The target is xanthine dehydrogenase from Methylosinus, possibly only one domain of it.

Target sequence: MNKELCVLVCGVGERASAVARRLIGEGYATVLHQERPPRSLRRRMCYADAWFDGVAALGGVEARRADRPTEFLCGMQTRQFLPLLLRPFDEVVERWPWDVIVSAPDHDERPPRALADLAELTIGVGSGFVAGSDCDLVVATDGLDPGAVLRAGDAPPNPRGADRLALDYWDVIAAREGTFAARKTIGDRIDAEEILGFLGEEPVRAPVAGRLSGLARPEQTALPGAPIAEIATSDRAPVAGVANRNKLIARGVSFAVEMEAGGWTPVSIGSR

Starting binder, a 76-residue minibinder: DDDAYLAFLQLYLERLSRRVRRRIKHNSKRKKKYDKFAEKVLKKVRKLIEKTGRPLTPEGFLFIWAEVLFDDDDDD

Predicted starting complex, target first:
């Protein structure tokens, strides 16, 4: 069922991608926004590759970079794909009458700007937002209740029961500045000490065995201490698709939108 | 020009939602930016009507709106 609300989702990482994918699947006219090149490593678990390559798929739903008005409108009107806008945030927000804005940065992304009053409903995803100050509502990402909807004055959820899947991944860290030239693909099985690629002329070896879950894009220079790859070390750790925790977060956002925006009806255009 | 054009303008204002419009009303800097955006849209609408001699459809209005979103011309 097509819904008449238009939603801007800021980010192309795992959280934002899960949110946008769920909302378009529920019939909302949903658009992704990412102004700066994303640094996401888990590129089979989000839409970040669309920023660079113009298209990416997640669970059978595509995001497509919209460089022209027709591409943007096609996605909005058909709900067959998520248009991705790369334009400055201030322009996007000022030049289109969004009903809902959701900002869903991943852990290591810079916090978005204050969202208050930029749309009828503004939602911040994660602990970087204060409900009633930065935005109308916050959707929790941490603790036992990912997806919990917080209003101004609500206590943050109990941090116990943190994401245990985080312990099933191992970061591969750049020892030096350079561009990482990967010799493997996300999803590959990796033995300990296997060469993952090269940072300049220096081989980068897997510290542990597992499945390759993340790789840095070659367009981005790694700094010393920055993660350039990630290895899933258990069979239960996903390397593709939407992680279960992010499905719960996306459900929380969907609930917040339904709860607060219900009853909006577009004015019919046309003669009677 | 005619009733169809006025209906598009009303839809534009209503798409800004009542709550957002109230918030914009109380922030004079943001209202000024929206007024400037609206003027750009109306300027393009007028040019197209002059060129074609016909009023816009809702689809045509949305296309012009999207064009202003993608406008690289910063003539502020």

The complexes shown here are computed models, and each effect on binding is likewise a calculation, resting on how a structure prediction model rated the interface; nothing was measured.

## Candidate 1: Glu67 and Leu69

Glu67→Asp/Leu69→Gly changes two positions on the binder's third helix. Glu67 makes only slight contact with the target's Pro69. Leu69 does more: it packs against the target's Phe72 and Arg95, and its backbone hydrogen-bonds to Arg87 and Arg95.

Computed binding goes down sharply, and the running best stays as it was. The model no longer places the binder with confidence, so no new contacts can be read. Glycine has no side chain to fill leucine's place, which probably contributes, though the two edits are not separated.

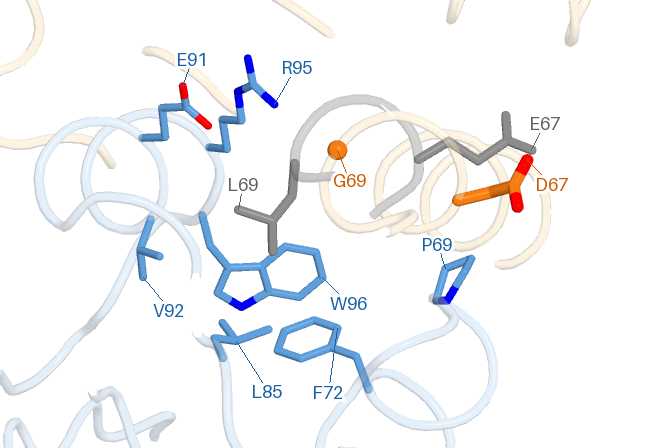
Leu69→Gly and Glu67→Asp, with the old side chains in gray, the new ones in orange and the target's residues, including Phe72, Arg95 and Trp96, in blue. Each close-up shows one of several predicted models, with close polar atoms joined by dashes; the text follows the consensus of the predictions, so the two can differ.

## Candidate 2: Val20, Phe37 and Ala66

Val20→Met/Phe37→Glu/Ala66→Asp touches all three helices. Val20, on helix 1, has no steady contact with the target. Phe37, on helix 2, packs on the target's Arg95, and Ala66, on helix 3, sits against the target's Pro69 and Leu73.

This candidate is predicted to bind far worse, and it is dropped. Its pose is too uncertain to show what replaces the lost contacts. One likely factor is Ala66→Asp, which sets a charge where a small nonpolar side chain had met nonpolar residues; the share of each edit is unknown.

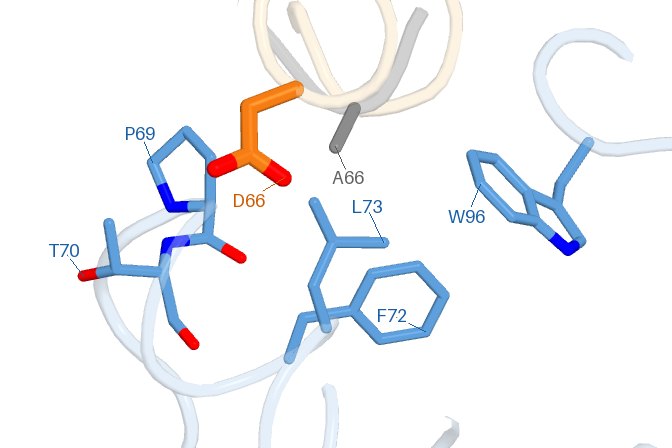
Ala66→Asp laid onto the earlier design's pose, near the target's Pro69, Phe72 and Leu73.

## Candidate 3: Phe70 and Asp72

Phe70→Asp/Asp72→Glu works at the end of helix 3 and in the loop after it. Phe70 has the broadest contact in the binder, packing on the target's Ala66, Asp67, Arg68, Pro69, Phe72, Leu85 and Arg87, with a backbone hydrogen bond to Arg87. Asp72 forms a salt bridge with the same arginine.

Predicted binding is greatly reduced, and the running best is kept. Again the model settles on no reliable placement. Asp72→Glu preserves the charge, so the likelier problem is the exchange of a large aromatic side chain for a small charged one at position 70.

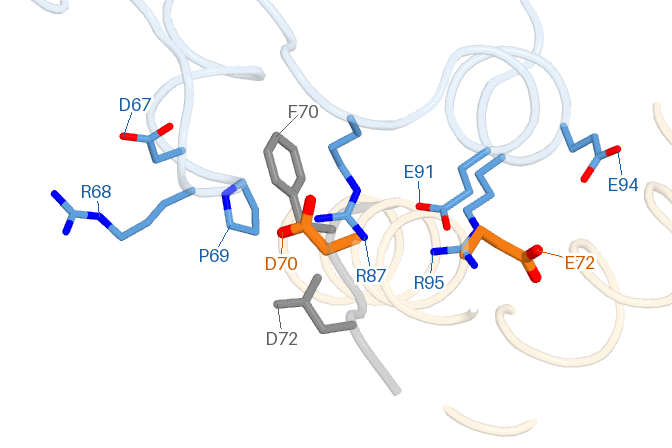
Phe70→Asp and Asp72→Glu laid onto the earlier design's pose, near the target's Arg68, Pro69 and Arg87.

## Candidate 4: Arg19 and Val20

Arg19→Leu/Val20→Asn alters helix 1. Arg19 packs on the target's Glu120 and forms a salt bridge with it, while Val20 has no steady target contact.

Predicted binding is essentially unchanged, and the edits are not carried forward. Leu19 now packs on the target's Ala119, and Asn20 still touches nothing steadily. Nearby, the binder's Arg22 comes to pack on Glu120, which may help make up for the missing salt bridge. Arg23 loses its packing on the target's Asp117, and Phe70 its backbone hydrogen bond to Arg87.

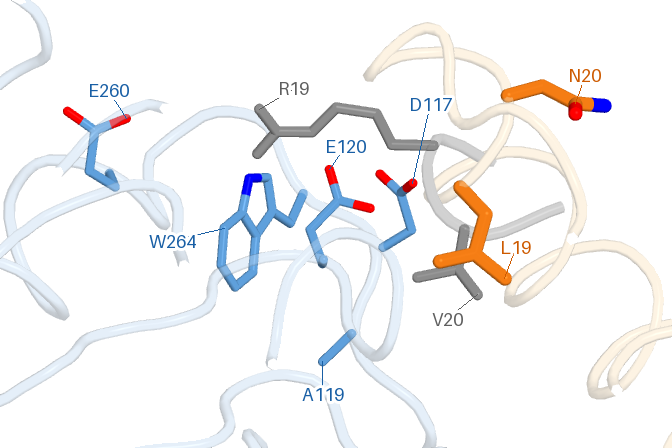
Arg19→Leu and Val20→Asn, near the target's Asp117, Ala119 and Glu120.

## Candidate 5: Ser17 and Leu69

Ser17→Arg/Leu69→Phe pairs a helix 1 residue that has no steady target contact with the helix 3 leucine that packs on the target's Phe72 and Arg95.

The calculation finds no real change, so the running best stands. Phe69 does reach further than leucine, packing on the target's Phe72, Leu85, Val92, Arg95 and Trp96, as expected of a larger aromatic side chain. Its backbone keeps the hydrogen bond to Arg95 but loses the one to Arg87, and Asp71 loses its own backbone bond to Arg87. Arg17 finds no steady partner.

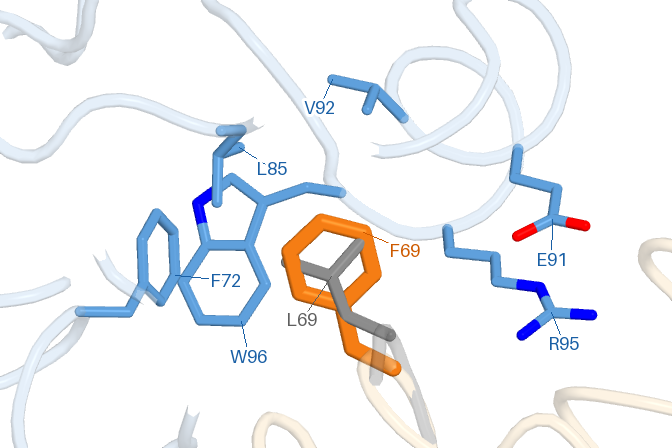
Leu69→Phe, near the target's Phe72, Leu85, Val92, Arg95 and Trp96.

## Candidate 6: Ala66 and Phe70

Ala66→Met/Phe70→Asp changes two helix 3 contacts at once. Ala66 packs on the target's Pro69 and Leu73; Phe70 covers the wide patch from the target's Ala66 to Arg87.

Computed binding drops by a large margin, and the candidate is set aside. There is no trustworthy pose to examine. As before, a small charged residue in place of Phe70 is a plausible cause, but the larger methionine at position 66 could also contribute.

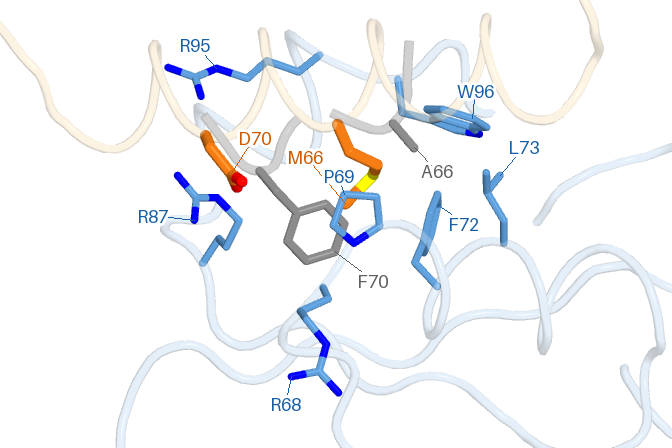
Phe70→Asp and Ala66→Met laid onto the earlier design's pose, near the target's Pro69, Phe72, Leu73 and Arg87.

## Candidate 7: Leu62, Phe70 and Asp72

Leu62→Tyr/Phe70→Met/Asp72→Tyr keeps position 70 nonpolar. In the running best, Leu62 packs on the target's Trp96, Phe70 on its wide patch, and Asp72 pairs with the target's Arg87.

The candidate is predicted to bind worse, and the running best does not change. The placement is uncertain, so the new contacts cannot be trusted. Methionine lacks phenylalanine's aromatic ring, and tyrosine cannot replace aspartate's negative charge beside Arg87; either may matter, and the test does not tell them apart.

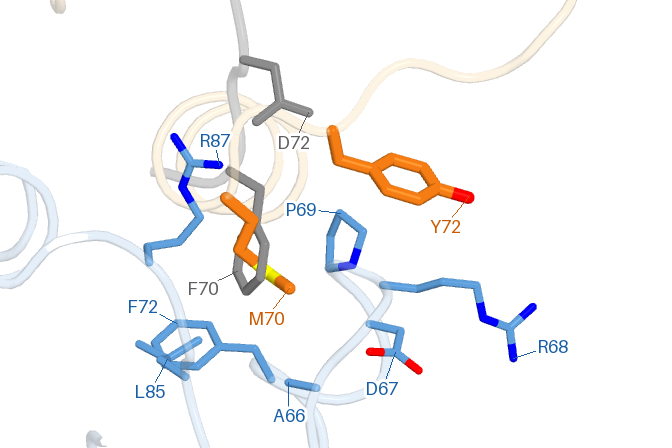
Phe70→Met and Asp72→Tyr, near the target's Asp67, Pro69, Phe72 and Arg87.

## Candidate 8: Glu14, Arg18 and Phe37

Glu14→Ile/Arg18→Met/Phe37→Leu includes two helix 1 residues with no steady target contact. The third, Phe37 on helix 2, packs on the target's Arg95.

Predicted binding holds level, and the edits are not kept. Leu37 still packs on Arg95, which suggests that a nonpolar side chain of moderate size is enough there. Ile14 and Met18 gain nothing steady. Elsewhere, Arg19 loses its salt bridge with the target's Glu120, Arg23 its packing on Asp117 and Phe70 its backbone bond to Arg87.

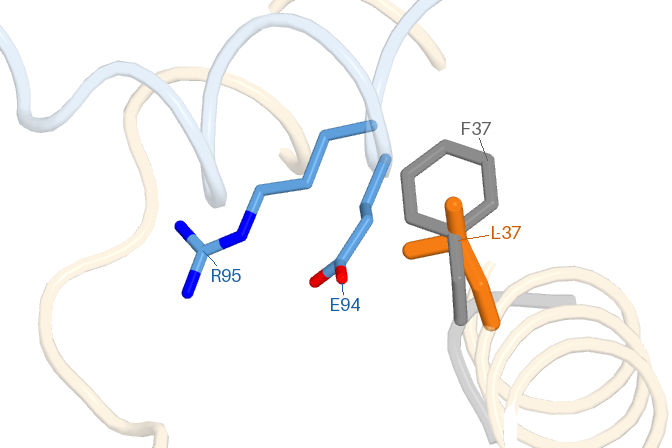
Phe37→Leu, near the target's Glu94 and Arg95.

## Candidate 9: Glu67 and Leu69

Glu67→Leu/Leu69→Asn returns to the first pair of positions. Glu67 has its slight contact with the target's Pro69, and Leu69 its packing on Phe72 and Arg95.

Binding is predicted to be much worse, leaving the running best in place. The model gives no dependable pose. Asparagine is polar where leucine was nonpolar, a probable handicap beside the target's Phe72, though Glu67→Leu may also play a part.

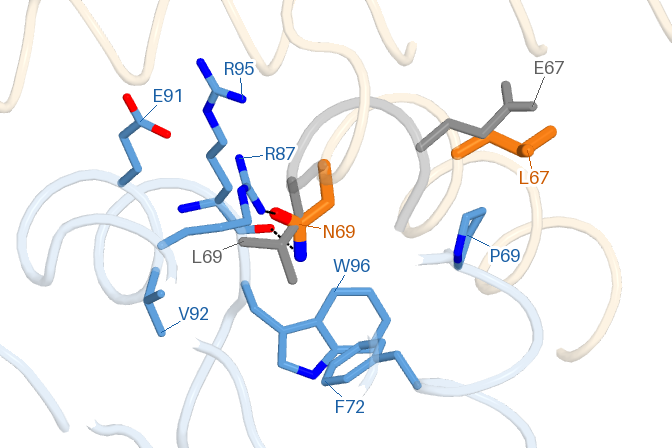
Leu69→Asn and Glu67→Leu, near the target's Pro69, Phe72, Arg87 and Arg95.

## Candidate 10: Glu14 and Leu69

Glu14→Phe/Leu69→Lys joins a helix 1 residue without steady target contact to the same helix 3 leucine.

Computed binding falls steeply, and neither edit is carried forward. Confidence in the binder's placement is lost here too. Lysine brings a positive charge close to the target's Arg95, so repulsion is a reasonable inference; the effect of Phe14 remains unknown.

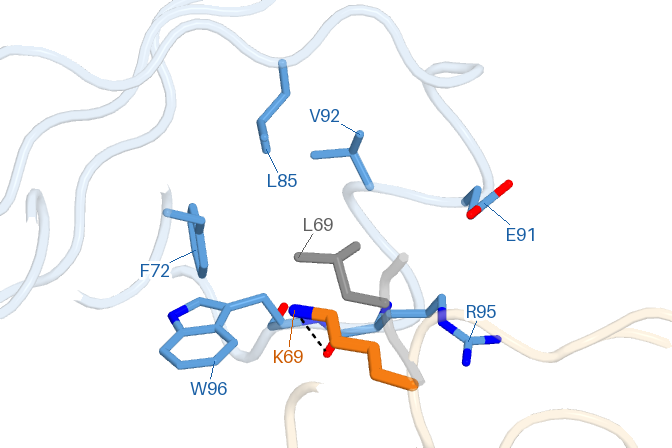
Leu69→Lys, near the target's Phe72, Val92, Arg95 and Trp96.

## Candidate 11: Arg19, Phe37 and Asp72

Arg19→Gln/Phe37→Met/Asp72→Leu alters three contact residues. Arg19 pairs with the target's Glu120, Phe37 packs on Arg95, and Asp72 forms its salt bridge with Arg87.

Predicted binding is about the same, and the running best remains. Gln19 packs on the target's Pro97, and its side chain hydrogen-bonds to the backbone of Trp98. Met37 stays on Arg95, and Leu72 packs on Pro69. The binder's Arg15 gains a salt bridge with the target's Asp99, and Arg22 packs on Glu120, while Leu69 and Asp71 each lose a backbone hydrogen bond. These gains may offset the lost charge pairs.

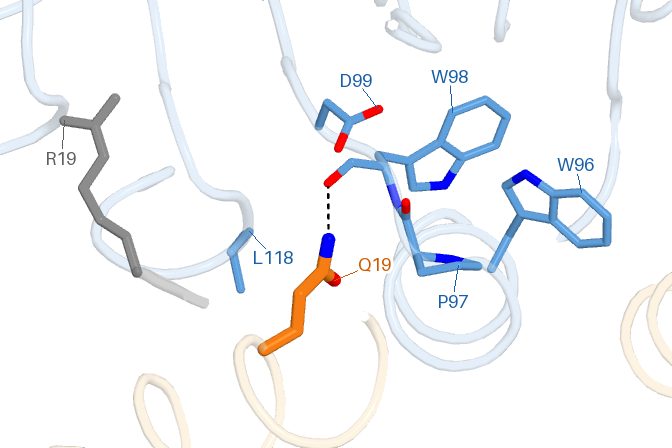
Arg19→Gln, with the old binder laid onto the new pose, near the target's Pro97, Trp98 and Asp99.

## Candidate 12: Arg15 and Leu69

Arg15→Lys/Leu69→Phe combines a helix 1 residue that only grazes the target's Pro266 with the leucine packed on Phe72 and Arg95.

This time computed binding goes up, and the candidate becomes the running best. Phe69 packs on the target's Phe72, Leu85, Arg87, Val92, Arg95 and Trp96, and keeps its backbone bond to Arg95. Lys15 has no steady contact, and the backbone bonds from Phe70 and Asp71 to Arg87 are lost. The wider aromatic contact is a likely help, but the same Leu69→Phe edit made no clear difference alongside Ser17→Arg, so it cannot take the credit alone.

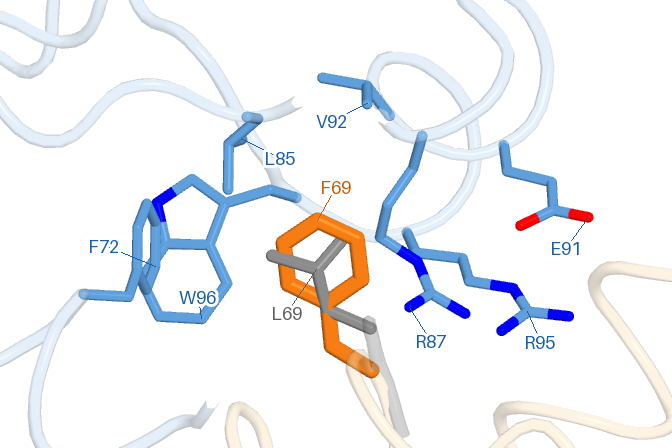
Leu69→Phe, near the target's Phe72, Leu85, Arg87, Val92 and Trp96.

## Candidate 13: Leu9 and Leu56

Leu9→Trp/Leu56→Asp is built on the new running best. Leu9 lies on helix 1 and Leu56 in the loop before helix 3; neither has a steady target contact.

The pair is predicted to diminish binding, and it is not kept. Trp9 and Asp56 still make no steady contact, but the binder's Leu16 loses its packing on the target's Pro97. That loss fits the result without fully explaining it.

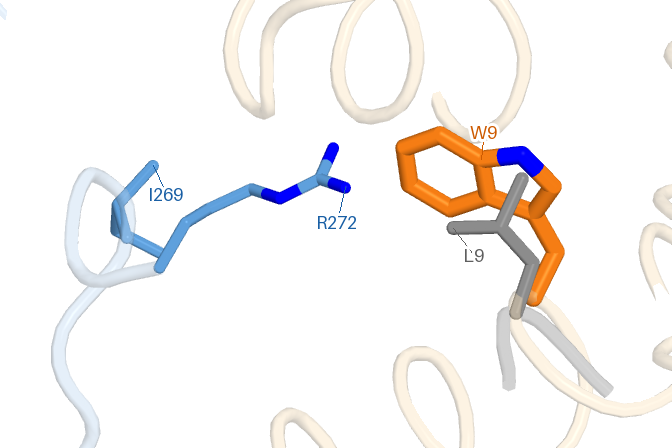
Leu9→Trp, near the target's Ile269 and Arg272.

## Candidate 14: Arg30 and Phe63

Arg30→Ile/Phe63→Tyr changes helices 2 and 3. Arg30 forms salt bridges with the target's Asp90 and Glu94 and packs on the latter. Phe63 packs on the target's Thr70 and Leu73.

Predicted binding barely moves, and the running best is retained. Ile30 only brushes Glu94, and Tyr63 keeps Leu73 but not Thr70. Arg19 also loses its contacts with the target's Glu120, while Lys15 gains packing on Pro97. So many losses might be expected to cost more; the contacts do not show why they don't.

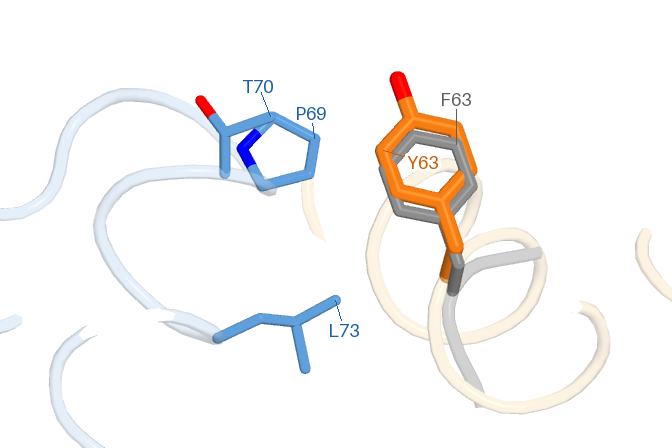
Phe63→Tyr, near the target's Pro69, Thr70 and Leu73.

## Candidate 15: Tyr12 and Lys33

Tyr12→Trp/Lys33→Arg changes helices 1 and 2. Tyr12 packs on the target's Val267, and Lys33 has only a light contact with Glu94.

The candidate is predicted to bind better and is the new running best. Trp12 packs on the target's Trp96 and Pro97 as well as Val267, and Arg33 forms a salt bridge with Glu94. Phe8 gains packing on Val267, and Arg22 and Arg23 pair with Asp117 and Asp90. Arg30 and Ala66 each lose a packing contact. A larger aromatic surface and an added charge pair both plausibly help, in unknown proportion.

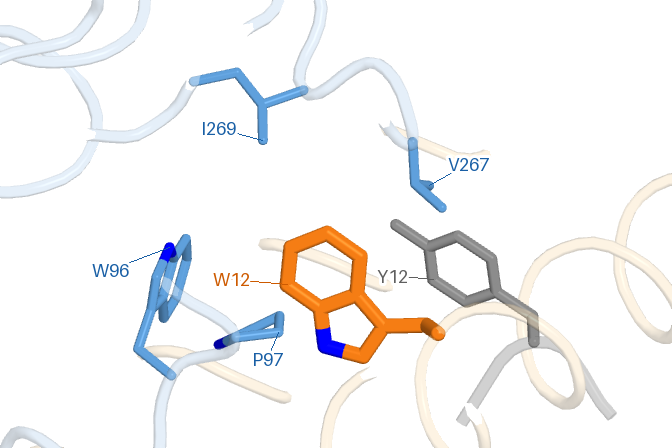
Tyr12→Trp, with the old binder laid onto the new pose, near the target's Trp96, Pro97 and Val267.

## Candidate 16: Phe37 and Asp71

Phe37→Val/Asp71→Glu starts from that design. Phe37 packs on the target's Arg95, and Asp71, in the loop after helix 3, lightly touches Arg87 and Arg95.

Predicted binding is reduced, and the running best holds. Val37 scarcely meets Arg95, probably because it is smaller than phenylalanine. Glu71 makes a backbone hydrogen bond to Arg95. On helix 1, Arg22 exchanges its salt bridge with Asp117 for one with Glu120, and Arg23 gives up its pairing with Asp90 but packs on Asp117.

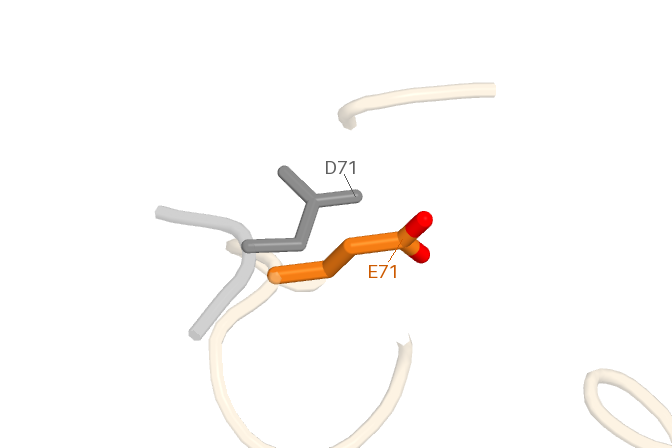
Asp71→Glu, with no target residue close enough to be drawn.

## Candidate 17: Leu16, Arg19 and Glu59

Leu16→Tyr/Arg19→Gln/Glu59→Gln changes two helix 1 residues and one on helix 3. Leu16 packs on the target's Trp96 and Pro97. Arg19 hydrogen-bonds to the backbone of Trp98, forms salt bridges with Asp99 and Glu120, and packs on Ala119 and Glu120. Glu59 has no steady contact.

These edits are predicted to boost binding by a large margin, and they become part of the running best. Tyr16 still packs on Pro97, and its side chain hydrogen-bonds to the backbone of Glu94. Gln19 packs on Pro97 and keeps the bond to Trp98's backbone, while Gln59 hydrogen-bonds to the target's Gln77. Lys15 and Arg23 also gain bonds to the target's backbone. Added polar contacts may explain the gain, but the three edits are not separated.

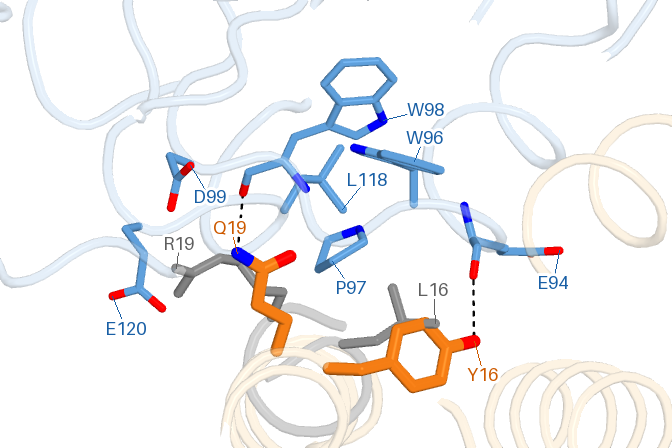
Arg19→Gln and Leu16→Tyr, near the target's Glu94, Pro97, Trp98 and Asp99.

## The final design

Candidate 17 is the best design overall, and its computed binding is far better than that of the starting binder. It carries seven changes: Tyr12→Trp, Arg15→Lys, Leu16→Tyr, Arg19→Gln, Lys33→Arg, Glu59→Gln and Leu69→Phe.

Final binder sequence: DDDAYLAFLQLWLEKYSRQVRRRIKHNSKRKKRYDKFAEKVLKKVRKLIEKTGRPLTPQGFLFIWAEVFFDDDDDD

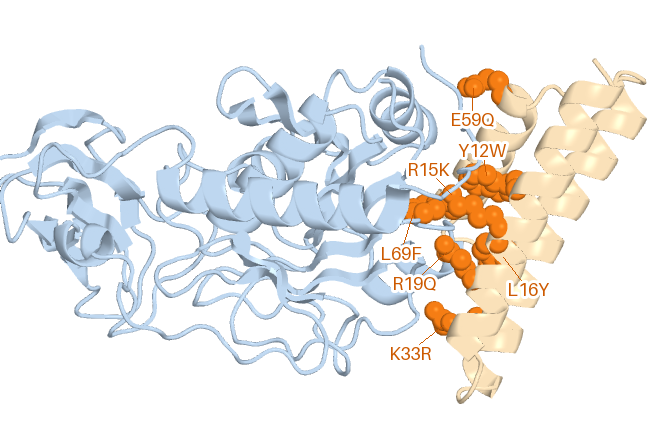
The whole final complex, with the target in pale blue, the binder in pale orange and the side chains that differ from the start as orange spheres.

## What this target asks of a binder

The predictions favor a nonpolar anchor at the end of the binder's helix 3. Phe70 covers the target's patch from Ala66 to Arg87, and every set that replaced it, with Asp or Met, was predicted to bind worse. Position 69 appears to need a nonpolar side chain: Leu and Phe both serve, Phe with the wider contact, while the sets with Gly, Asn or Lys fell far behind. Ala66 is best left small and uncharged, though its replacements were never tested alone.

On helix 1, the predictions favor aromatic residues at positions 12 and 16, against the target's Trp96 and Pro97, and a polar Gln19 that can reach the backbone of Trp98. Gln19 appeared both in a neutral set and in the most successful one, so its value may depend on its neighbors.

On helix 2, position 37 accepts Phe, Leu or Met against the target's Arg95; the sets with Val or Glu did worse. Arginines at 30 and 33 suit the acidic Asp90 and Glu94, yet losing Arg30's salt bridges had no clear predicted cost. The salt bridge from Asp72 to Arg87 also seems dispensable, since a set with Leu there held level.

What to avoid, on these predictions, is charge or lost bulk where helix 3 meets the target's nonpolar surface. Single charge pairs at the rim look more forgiving.